# Binding a helical surface of a putative pterin-4-alpha-carbinolamine dehydratase

The surface that this binder covers is mostly helical, with a hydrophobic patch bordered by charged and polar side chains. Both ends of the target chain contribute to it. The target is a bacterial protein, a putative pterin-4-alpha-carbinolamine dehydratase, and its partner is an 84-residue minibinder that meets it mainly through three β-strands.

Target sequence: MKGLNYMLCIPHTSVSRSMLEAQCRRLINNIPGWELIRVENMMRLRCTFTFPDFREALAFTNSVGELAEAEQHHPELITEWGKVTVTWWTHSVKGVHMNDFIMAARTGVVANI

Starting binder sequence: GEEILPVTKVVLVPEKKNKLAIYAAYNKNGQQSVLIKKAKKVSENKYLTSEGQEVTIDFEEKTFRMKISDNKYAVMKKGEMKRQ

In silico complex, binder last:
Amino acid sequence: MKGLNYMLCIPHTSVSRSMLEAQCRRLINNIPGWELIRVENMMRLRCTFTFPDFREALAFTNSVGELAEAEQHHPELITEWGKVTVTWWTHSVKGVHMNDFIMAARTGVVANI
Amino acid sequence: GEEILPVTKVVLVPEKKNKLAIYAAYNKNGQQSVLIKKAKKVSENKYLTSEGQEVTIDFEEKTFRMKISDNKYAVMKKGEMKRQ
């Protein structure tokens, strides 16, 4: 976690490729609480955050939105009463890019502040 | 009048080349929200965001001030400040 949130997101190009599953499995240990999932055979990073009510969940949702705007990389956000599910992936590489791990780590900073 | 976002906690995450990611938690309407900005150091206690906003940070005194826009500021006079 410590090293990942210090890293700068890098622009990817049309030749950028998704990370291998083995690489993701090693790196995910640095972001506790996140899980590697597959949706339509494409990997994504997902974590669920819990809150006392909908108002707190919505505030967190907006804060992650501000993070996404600051980095110009955007997640899936599902906001429910007392719960926000955040999913990071990079559509252009059809999977997980290092930037997704960086954003997941930074999402943790938002959650724990 | 000016709008003041009352910041209560600041987390500073150093990045390469004198850059800093700033996470500022403030309370509005009983809710904590987090303002996130990336800034570059321009002098001892002064930073400039990529959007041109001036930020003054004193880690010793744990004070924080950011000019968000002409009539809007985020200010912490007393609060928690961490550098990771």

Structures and binding effects alike are computational predictions, evaluated in silico rather than measured.

In the starting model, binder residues Val11, Tyr23, Ala25, Val34 and Ile36 cover the patch formed by target Leu67, Val109, Val110 and Ile113. Beside it, binder Glu15 forms a salt bridge with target Arg106, and binder Lys38 forms another with target Glu71. Binder Val13 and Gln84 meet the target's N-terminal segment.

Each candidate is built from and compared with the baseline, the best design up to that point. Changes are always in the binder, and target residues are marked as such.

## The target's N-terminal segment and the charged rim

The first candidate, Val13Ile, is strongly favored by the calculation. Valine at this position on strand 2 rests against target Tyr6, whereas isoleucine reaches target Asn5 as well. Both side chains are β-branched and suit a strand, so the extra carbon probably improves packing at little cost to the backbone. This candidate becomes the baseline.

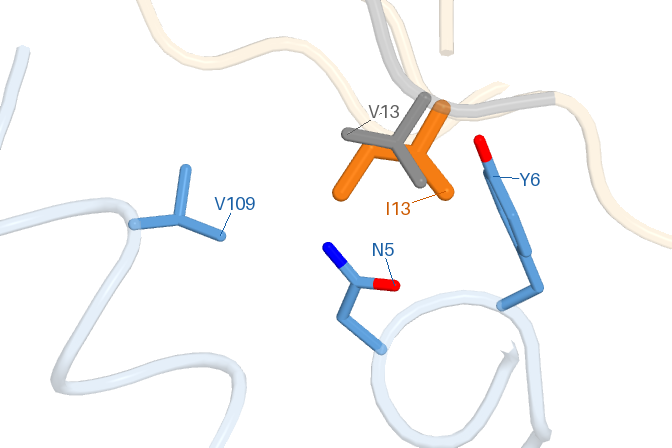
Val13Ile is shown near target Asn5, Tyr6 and Val109, with the old side chain in gray, the new one in orange and target residues in blue. In every panel, a dashed line is a polar contact in that particular model; the text follows the consensus of the predictions, so the two can differ.

With Glu15Val, further along the same strand, predicted binding is much weaker. Glutamate lies against target Leu8 and pairs with target Arg106, although it also sits near the negative charge of target Glu71. Valine touches target Tyr6 and Leu8 but cannot form the salt bridge, and Val11, Tyr23 and Ile36 each lose some packing. Relief from the like charge apparently does not repay these losses.

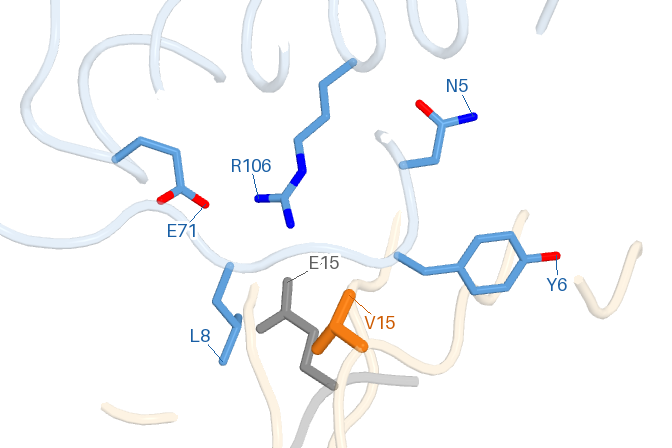
Glu15Val is shown with target Asn5, Tyr6, Leu8, Glu71 and Arg106.

Lys38Arg+Gln84Lys is expected to reduce affinity. On strand 4, arginine keeps the salt bridge to target Glu71 but loses lysine's packing against that residue. At the binder's C-terminus, Lys84 preserves the contacts with target Tyr6 while giving up the hydrogen bond to target Asn5. Either change could be responsible, and neither is kept.

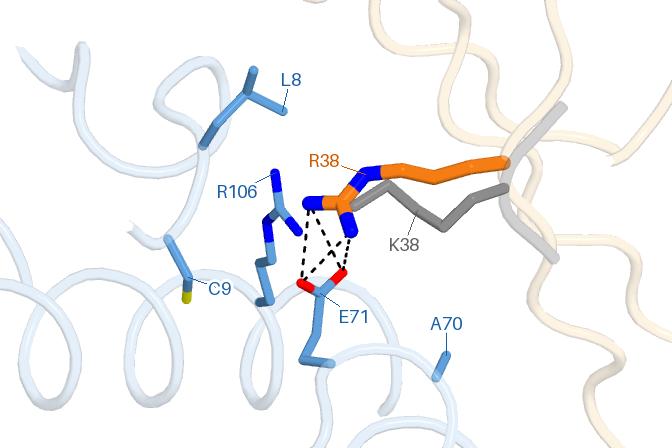
Lys38Arg appears among target Leu8, Cys9, Ala70, Glu71 and Arg106.

Pro14Lys+Glu15Arg is disfavored by the calculation. The binder adopts a different pose, in which Arg15 lies against target Phe60, Ser63, Val110 and Ile113 and hydrogen-bonds to the backbone of target Val110 and Ala111. Position 14, which only grazes target Tyr6 as proline, now makes a backbone hydrogen bond with target Ser63. These new contacts seem a poor exchange for the original arrangement and its salt bridge to target Arg106.

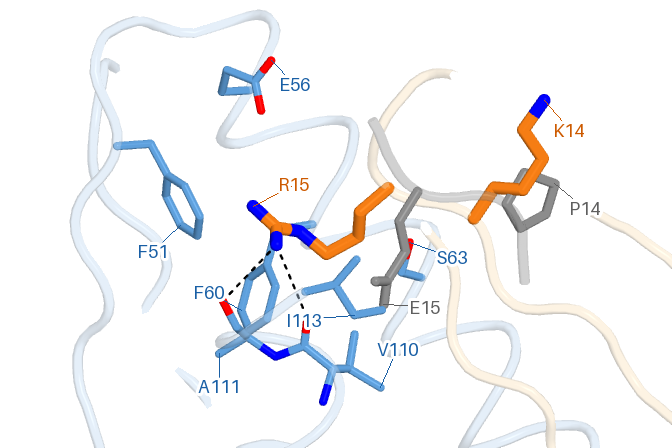
Pro14Lys+Glu15Arg is shown near target Phe60, Ser63, Val110, Ala111 and Ile113, with the old binder laid onto the new pose.

Lys9Tyr is expected to be a much weaker binder. In the baseline, Lys9 on strand 2 lies against the target's last residue, Ile113. With tyrosine there, the binder cannot be placed reliably. A rigid ring may fit less well than a flexible, charged chain, but there are no trustworthy new contacts to confirm this.

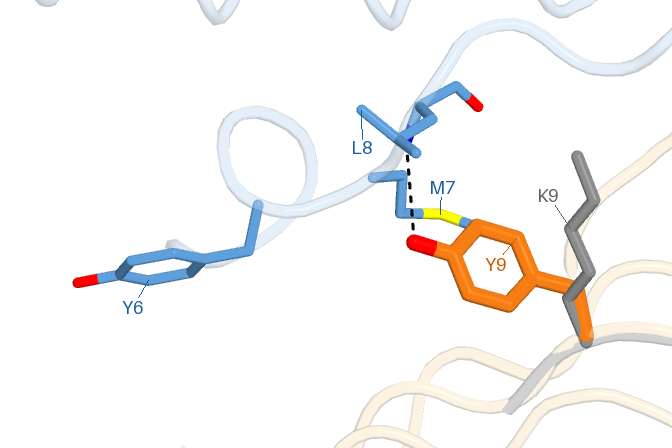
Lys9Tyr is shown with target Tyr6, Met7 and Leu8, the old binder superimposed on the new pose.

For Glu15Ile+Gln84Ser, predicted binding is far weaker. Isoleucine retains contact with target Leu8 but loses the pairing with target Arg106. The short Ser84 still touches target Tyr6, without glutamine's hydrogen bonds to target Asn5 and Tyr6. Both sites thus keep packing and shed polar interactions, and their shares of the loss cannot be separated.

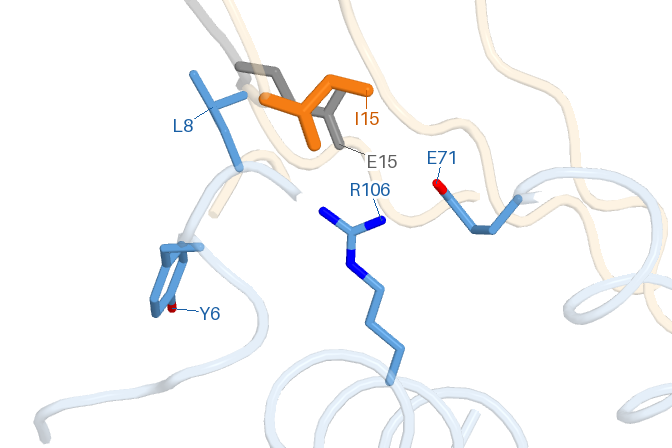
Glu15Ile is drawn beside target Tyr6, Leu8, Glu71 and Arg106.

Glu15Tyr+Lys38Arg is strongly disfavored by the calculation. Here Arg38 reproduces both the packing and the salt bridge that lysine makes with target Glu71. Tyr15 touches target Leu8 but offers no charge to target Arg106, and Gln84 loses its backbone hydrogen bond with target Tyr6. The contacts point toward position 15, although the pair does not isolate it.

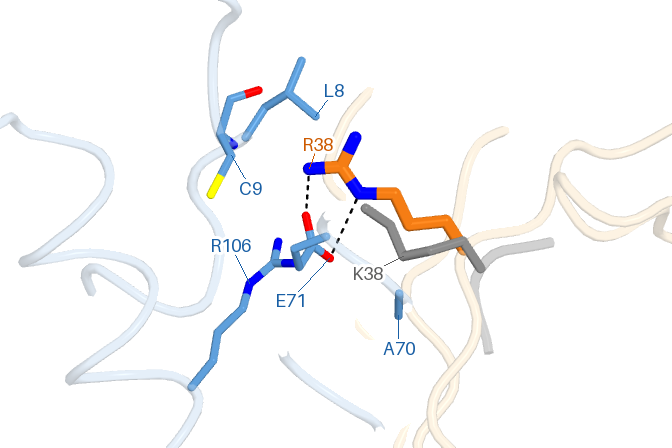
Lys38Arg is drawn with target Leu8, Cys9, Ala70, Glu71 and Arg106.

Lys38Tyr+Gln84Thr is expected to reduce affinity greatly. Tyrosine replaces the salt bridge to target Glu71 with hydrogen bonds to target Glu71 and Arg106, and removes a positive charge from the vicinity of the latter. Threonine loses the hydrogen bonds of Gln84 and only brushes target Tyr6, while Ile13 loses contact with target Asn5. Whatever the tyrosine hydroxyl contributes appears too small to offset the combined losses.

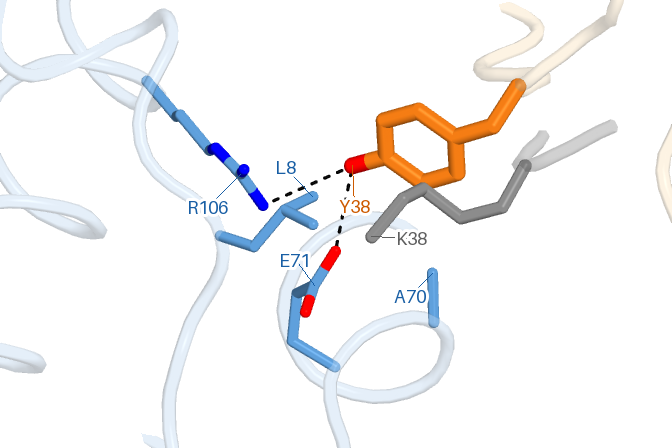
Lys38Tyr is shown beside target Leu8, Ala70, Glu71 and Arg106.

## The hydrophobic patch and its borders

For Lys9Arg+Ile36Glu, predicted binding is much weaker than for the baseline, which still carries only Val13Ile. Lys9 ordinarily touches target Ile113, and Ile36 on strand 4 lies against target Glu66 and Leu67. The candidate has no dependable bound geometry. Putting a carboxylate next to an acidic residue and a leucine is a plausible cause, but Arg9 may also contribute.

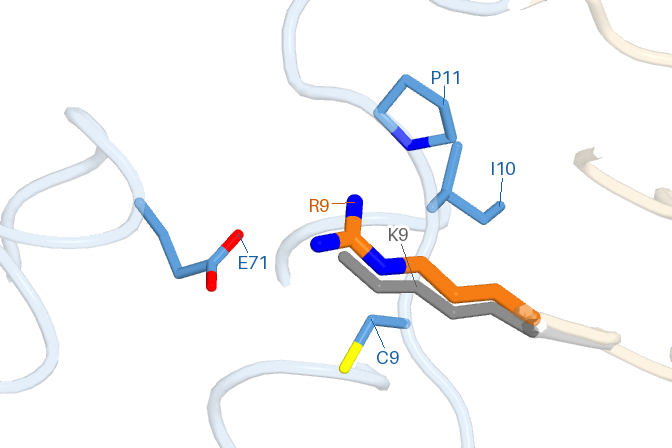
Lys9Arg appears with target Cys9, Ile10, Pro11 and Glu71, the old binder overlaid on the new pose.

Glu15Asp+Gln84Leu is a pair that the calculation strongly disfavors. The original residues engage target Arg106 and the target's N-terminal segment, but the new complex is too uncertain for its contacts to be read. Aspartate keeps glutamate's charge on a chain shorter by one methylene group, so it may fail to reach its partner. The effect of leucine cannot be judged from this pair.

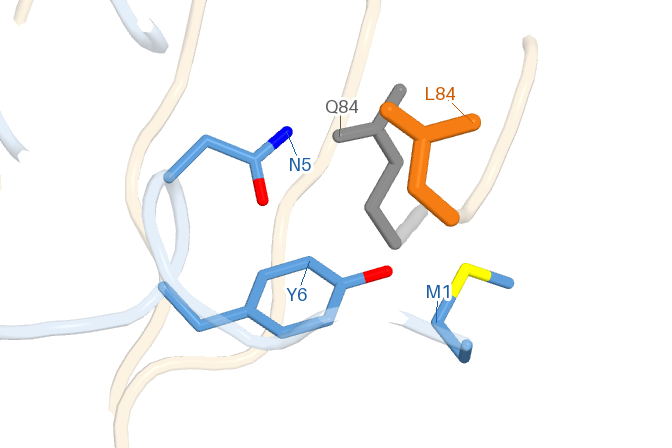
Gln84Leu is shown with target Met1, Asn5 and Tyr6.

Glu15Arg alone is expected to be a weaker binder. The attraction to target Arg106 gives way to a close approach of like charges, although arginine lies against target Tyr6 and Leu8 and hydrogen-bonds to the backbone of target Asn5. The penalty is smaller than that of valine, so charge alone cannot explain this position. The new hydrogen bond may provide partial compensation.

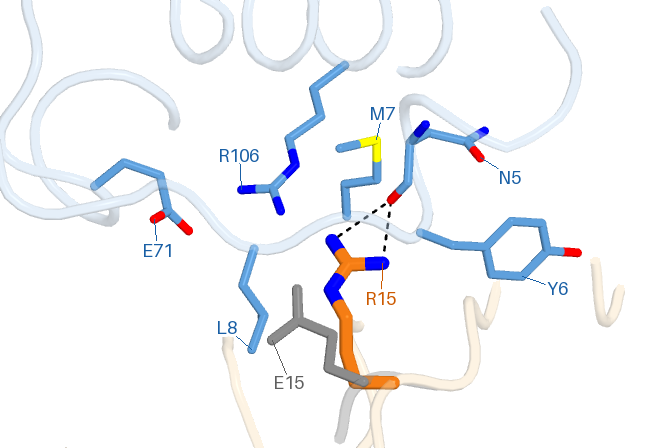
Glu15Arg is drawn among target Asn5, Tyr6, Met7, Leu8, Glu71 and Arg106.

With Glu15Phe, predicted binding is far weaker. The ring keeps contact with target Leu8, but the salt bridge disappears and Tyr23 no longer reaches target Leu67. Taken with the valine result, this suggests that hydrophobic contact, from a small side chain or a large one, does not replace the polar interaction at position 15.

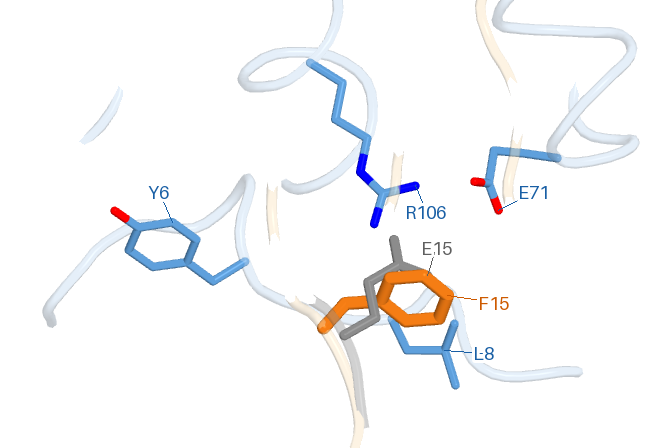
Glu15Phe appears beside target Tyr6, Leu8, Glu71 and Arg106.

Gln32Val leaves predicted binding essentially unchanged. Glutamine on strand 4 hydrogen-bonds to the backbone of target Ile113, whereas valine makes only marginal contact with target Ala59. Elsewhere, Ile36 gains contact with target Val110. The hydrogen bond may be worth little, or the added packing may balance its loss. The baseline keeps Gln32.

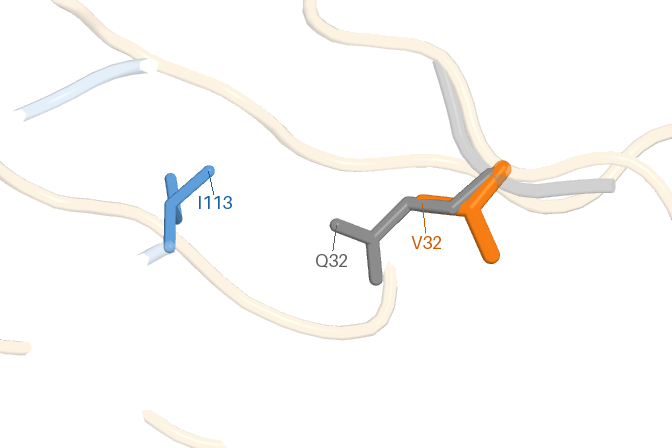
Gln32Val is shown with target Ile113.

Glu15Asp+Gln84Ser is expected to reduce affinity sharply. No reliable placement emerges, so the fate of the baseline contacts with target Arg106, Asn5 and Tyr6 is unknown. Both candidates containing Asp15 behave this way, which is consistent with a need for glutamate's length, although each also alters position 84.

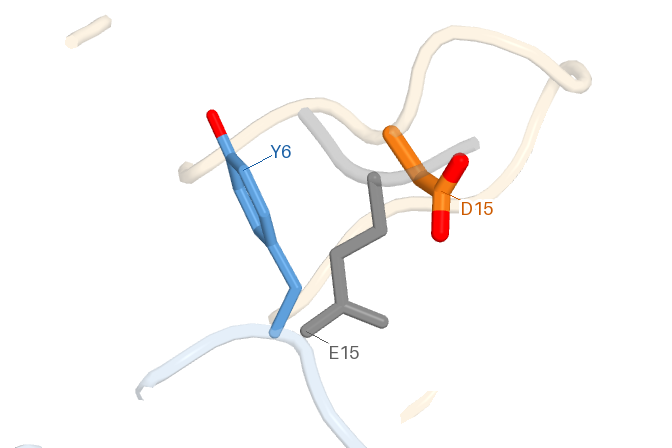
Glu15Asp is drawn with target Tyr6, the old binder laid onto the new pose.

Tyr23Glu is heavily disfavored by the calculation. From strand 3, tyrosine spans target Leu67, Val109 and Val110 in the middle of the hydrophobic patch. With glutamate, the binder's position on the target becomes uncertain. A likely reason is that the change removes a broad packing surface and introduces a charge that is costly to bury among nonpolar groups.

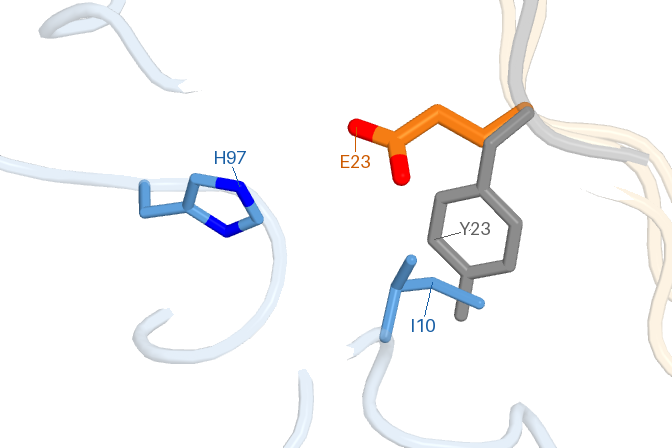
Tyr23Glu is shown with target Ile10 and His97, the old binder superimposed on the new pose.

## Strand 4 and the binder's C-terminus

Gln32Lys+Gln84Leu is expected to enhance affinity. Lysine preserves the hydrogen bond to the backbone of target Ile113. Leucine keeps the packing and backbone hydrogen bond with target Tyr6 but loses the bond to target Asn5. The contacts alone do not explain the gain. Lysine may be attracted to the carboxylate that ends the target chain, or leucine may better suit the nearby aromatic ring. Both changes join Val13Ile in the baseline.

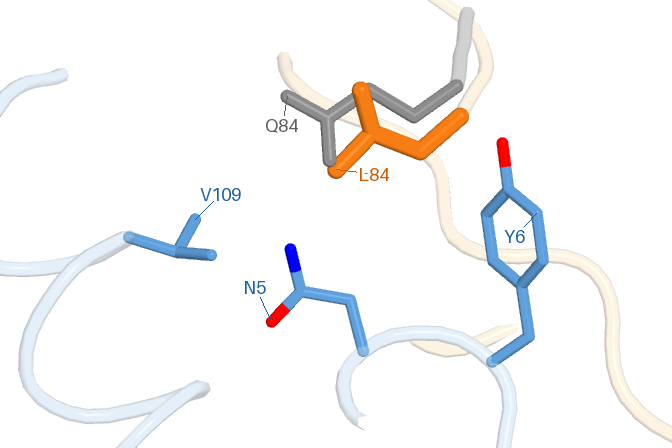
Gln84Leu is drawn near target Asn5, Tyr6 and Val109.

With Val34Tyr, predicted binding is much weaker. Valine fits against target Ser63, Val110 and Ile113 and makes a backbone hydrogen bond with that serine. Tyrosine extends the packing to target Ala59 and Phe60, but the hydrogen bond is lost, as is the packing of Gln31 against target Ala59 and of Lys38 against target Glu71. The large ring probably displaces the strand, showing how a residue can touch more of the target while the overall fit suffers. Val34 stays.

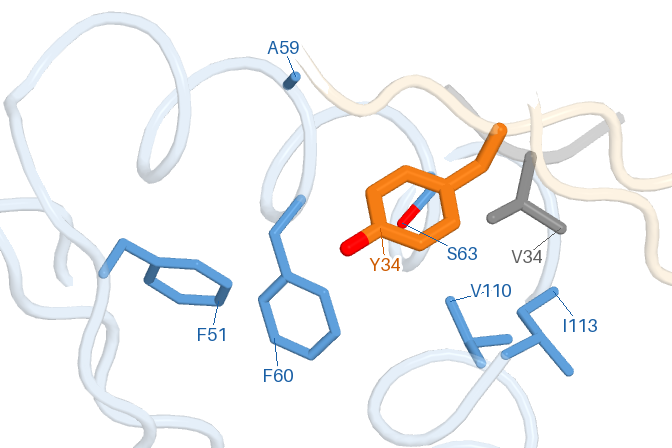
Val34Tyr appears among target Phe51, Ala59, Phe60, Ser63, Val110 and Ile113.

Ile36Val+Leu84Phe is favored by the calculation. Although smaller than isoleucine, valine retains contact with target Glu66 and Leu67 and adds target Ala70. Phenylalanine gives up leucine's interactions with target Tyr6 and settles against target Asn5, Leu8 and Cys9, while Ile13 gains contact with target Leu8. Improved packing at either site could account for the result, and both changes are kept.

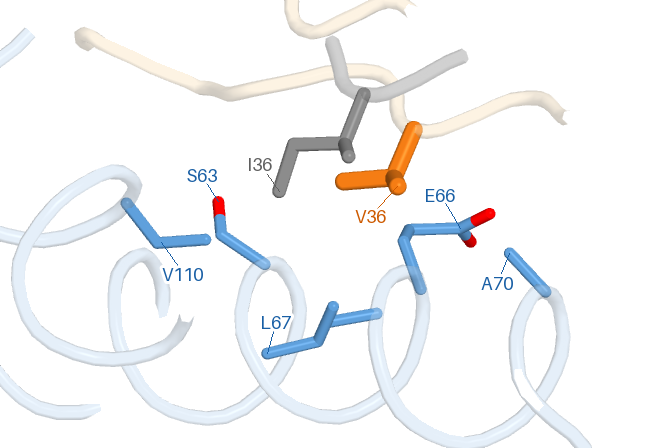
Ile36Val is shown with target Ser63, Glu66, Leu67, Ala70 and Val110.

## The interface as a whole

The best design of the series is this last candidate, which differs from the start by Val13Ile+Gln32Lys+Ile36Val+Gln84Phe. Its interface is modelled with confidence, and it is expected to be a much stronger binder than the starting design.

Final binder sequence: GEEILPVTKVVLIPEKKNKLAIYAAYNKNGQKSVLVKKAKKVSENKYLTSEGQEVTIDFEEKTFRMKISDNKYAVMKKGEMKRF

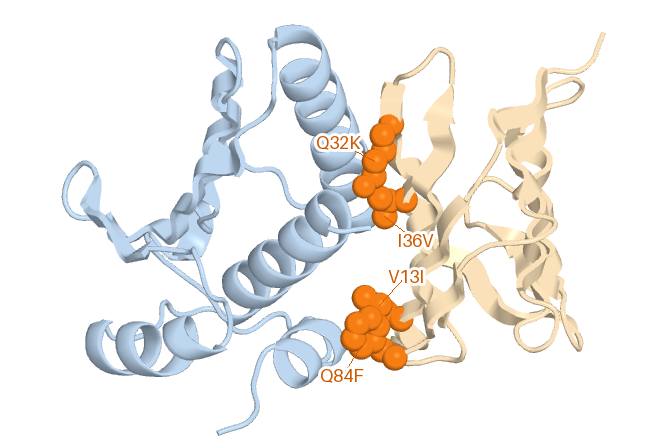
The whole final complex is shown with the target in pale blue, the binder in pale orange and the side chains that differ from the start as orange spheres.

The predictions favor a binder that covers the target's hydrophobic patch with closely fitted side chains: an aromatic Tyr23 over target Leu67, Val109 and Val110, with compact, β-branched residues at positions 34 and 36. Against the target's N-terminal segment, they prefer isoleucine to valine at position 13, the only gain traced to a single change. Leucine or phenylalanine at position 84 also appears in favored designs, though always alongside another change.

At the rim, the predictions favor keeping Glu15 opposite target Arg106, Lys38 opposite target Glu71 and Lys9 beside target Ile113. The evidence is firmest for Glu15, while that for Lys38 rests on paired changes. Position 32 is more permissive, accepting glutamine, valine or lysine. The changes to avoid, according to the calculation, are a negative charge facing the hydrophobic patch, a bulky ring at position 9 or 34, and any trade of the Glu15 salt bridge for hydrophobic contact.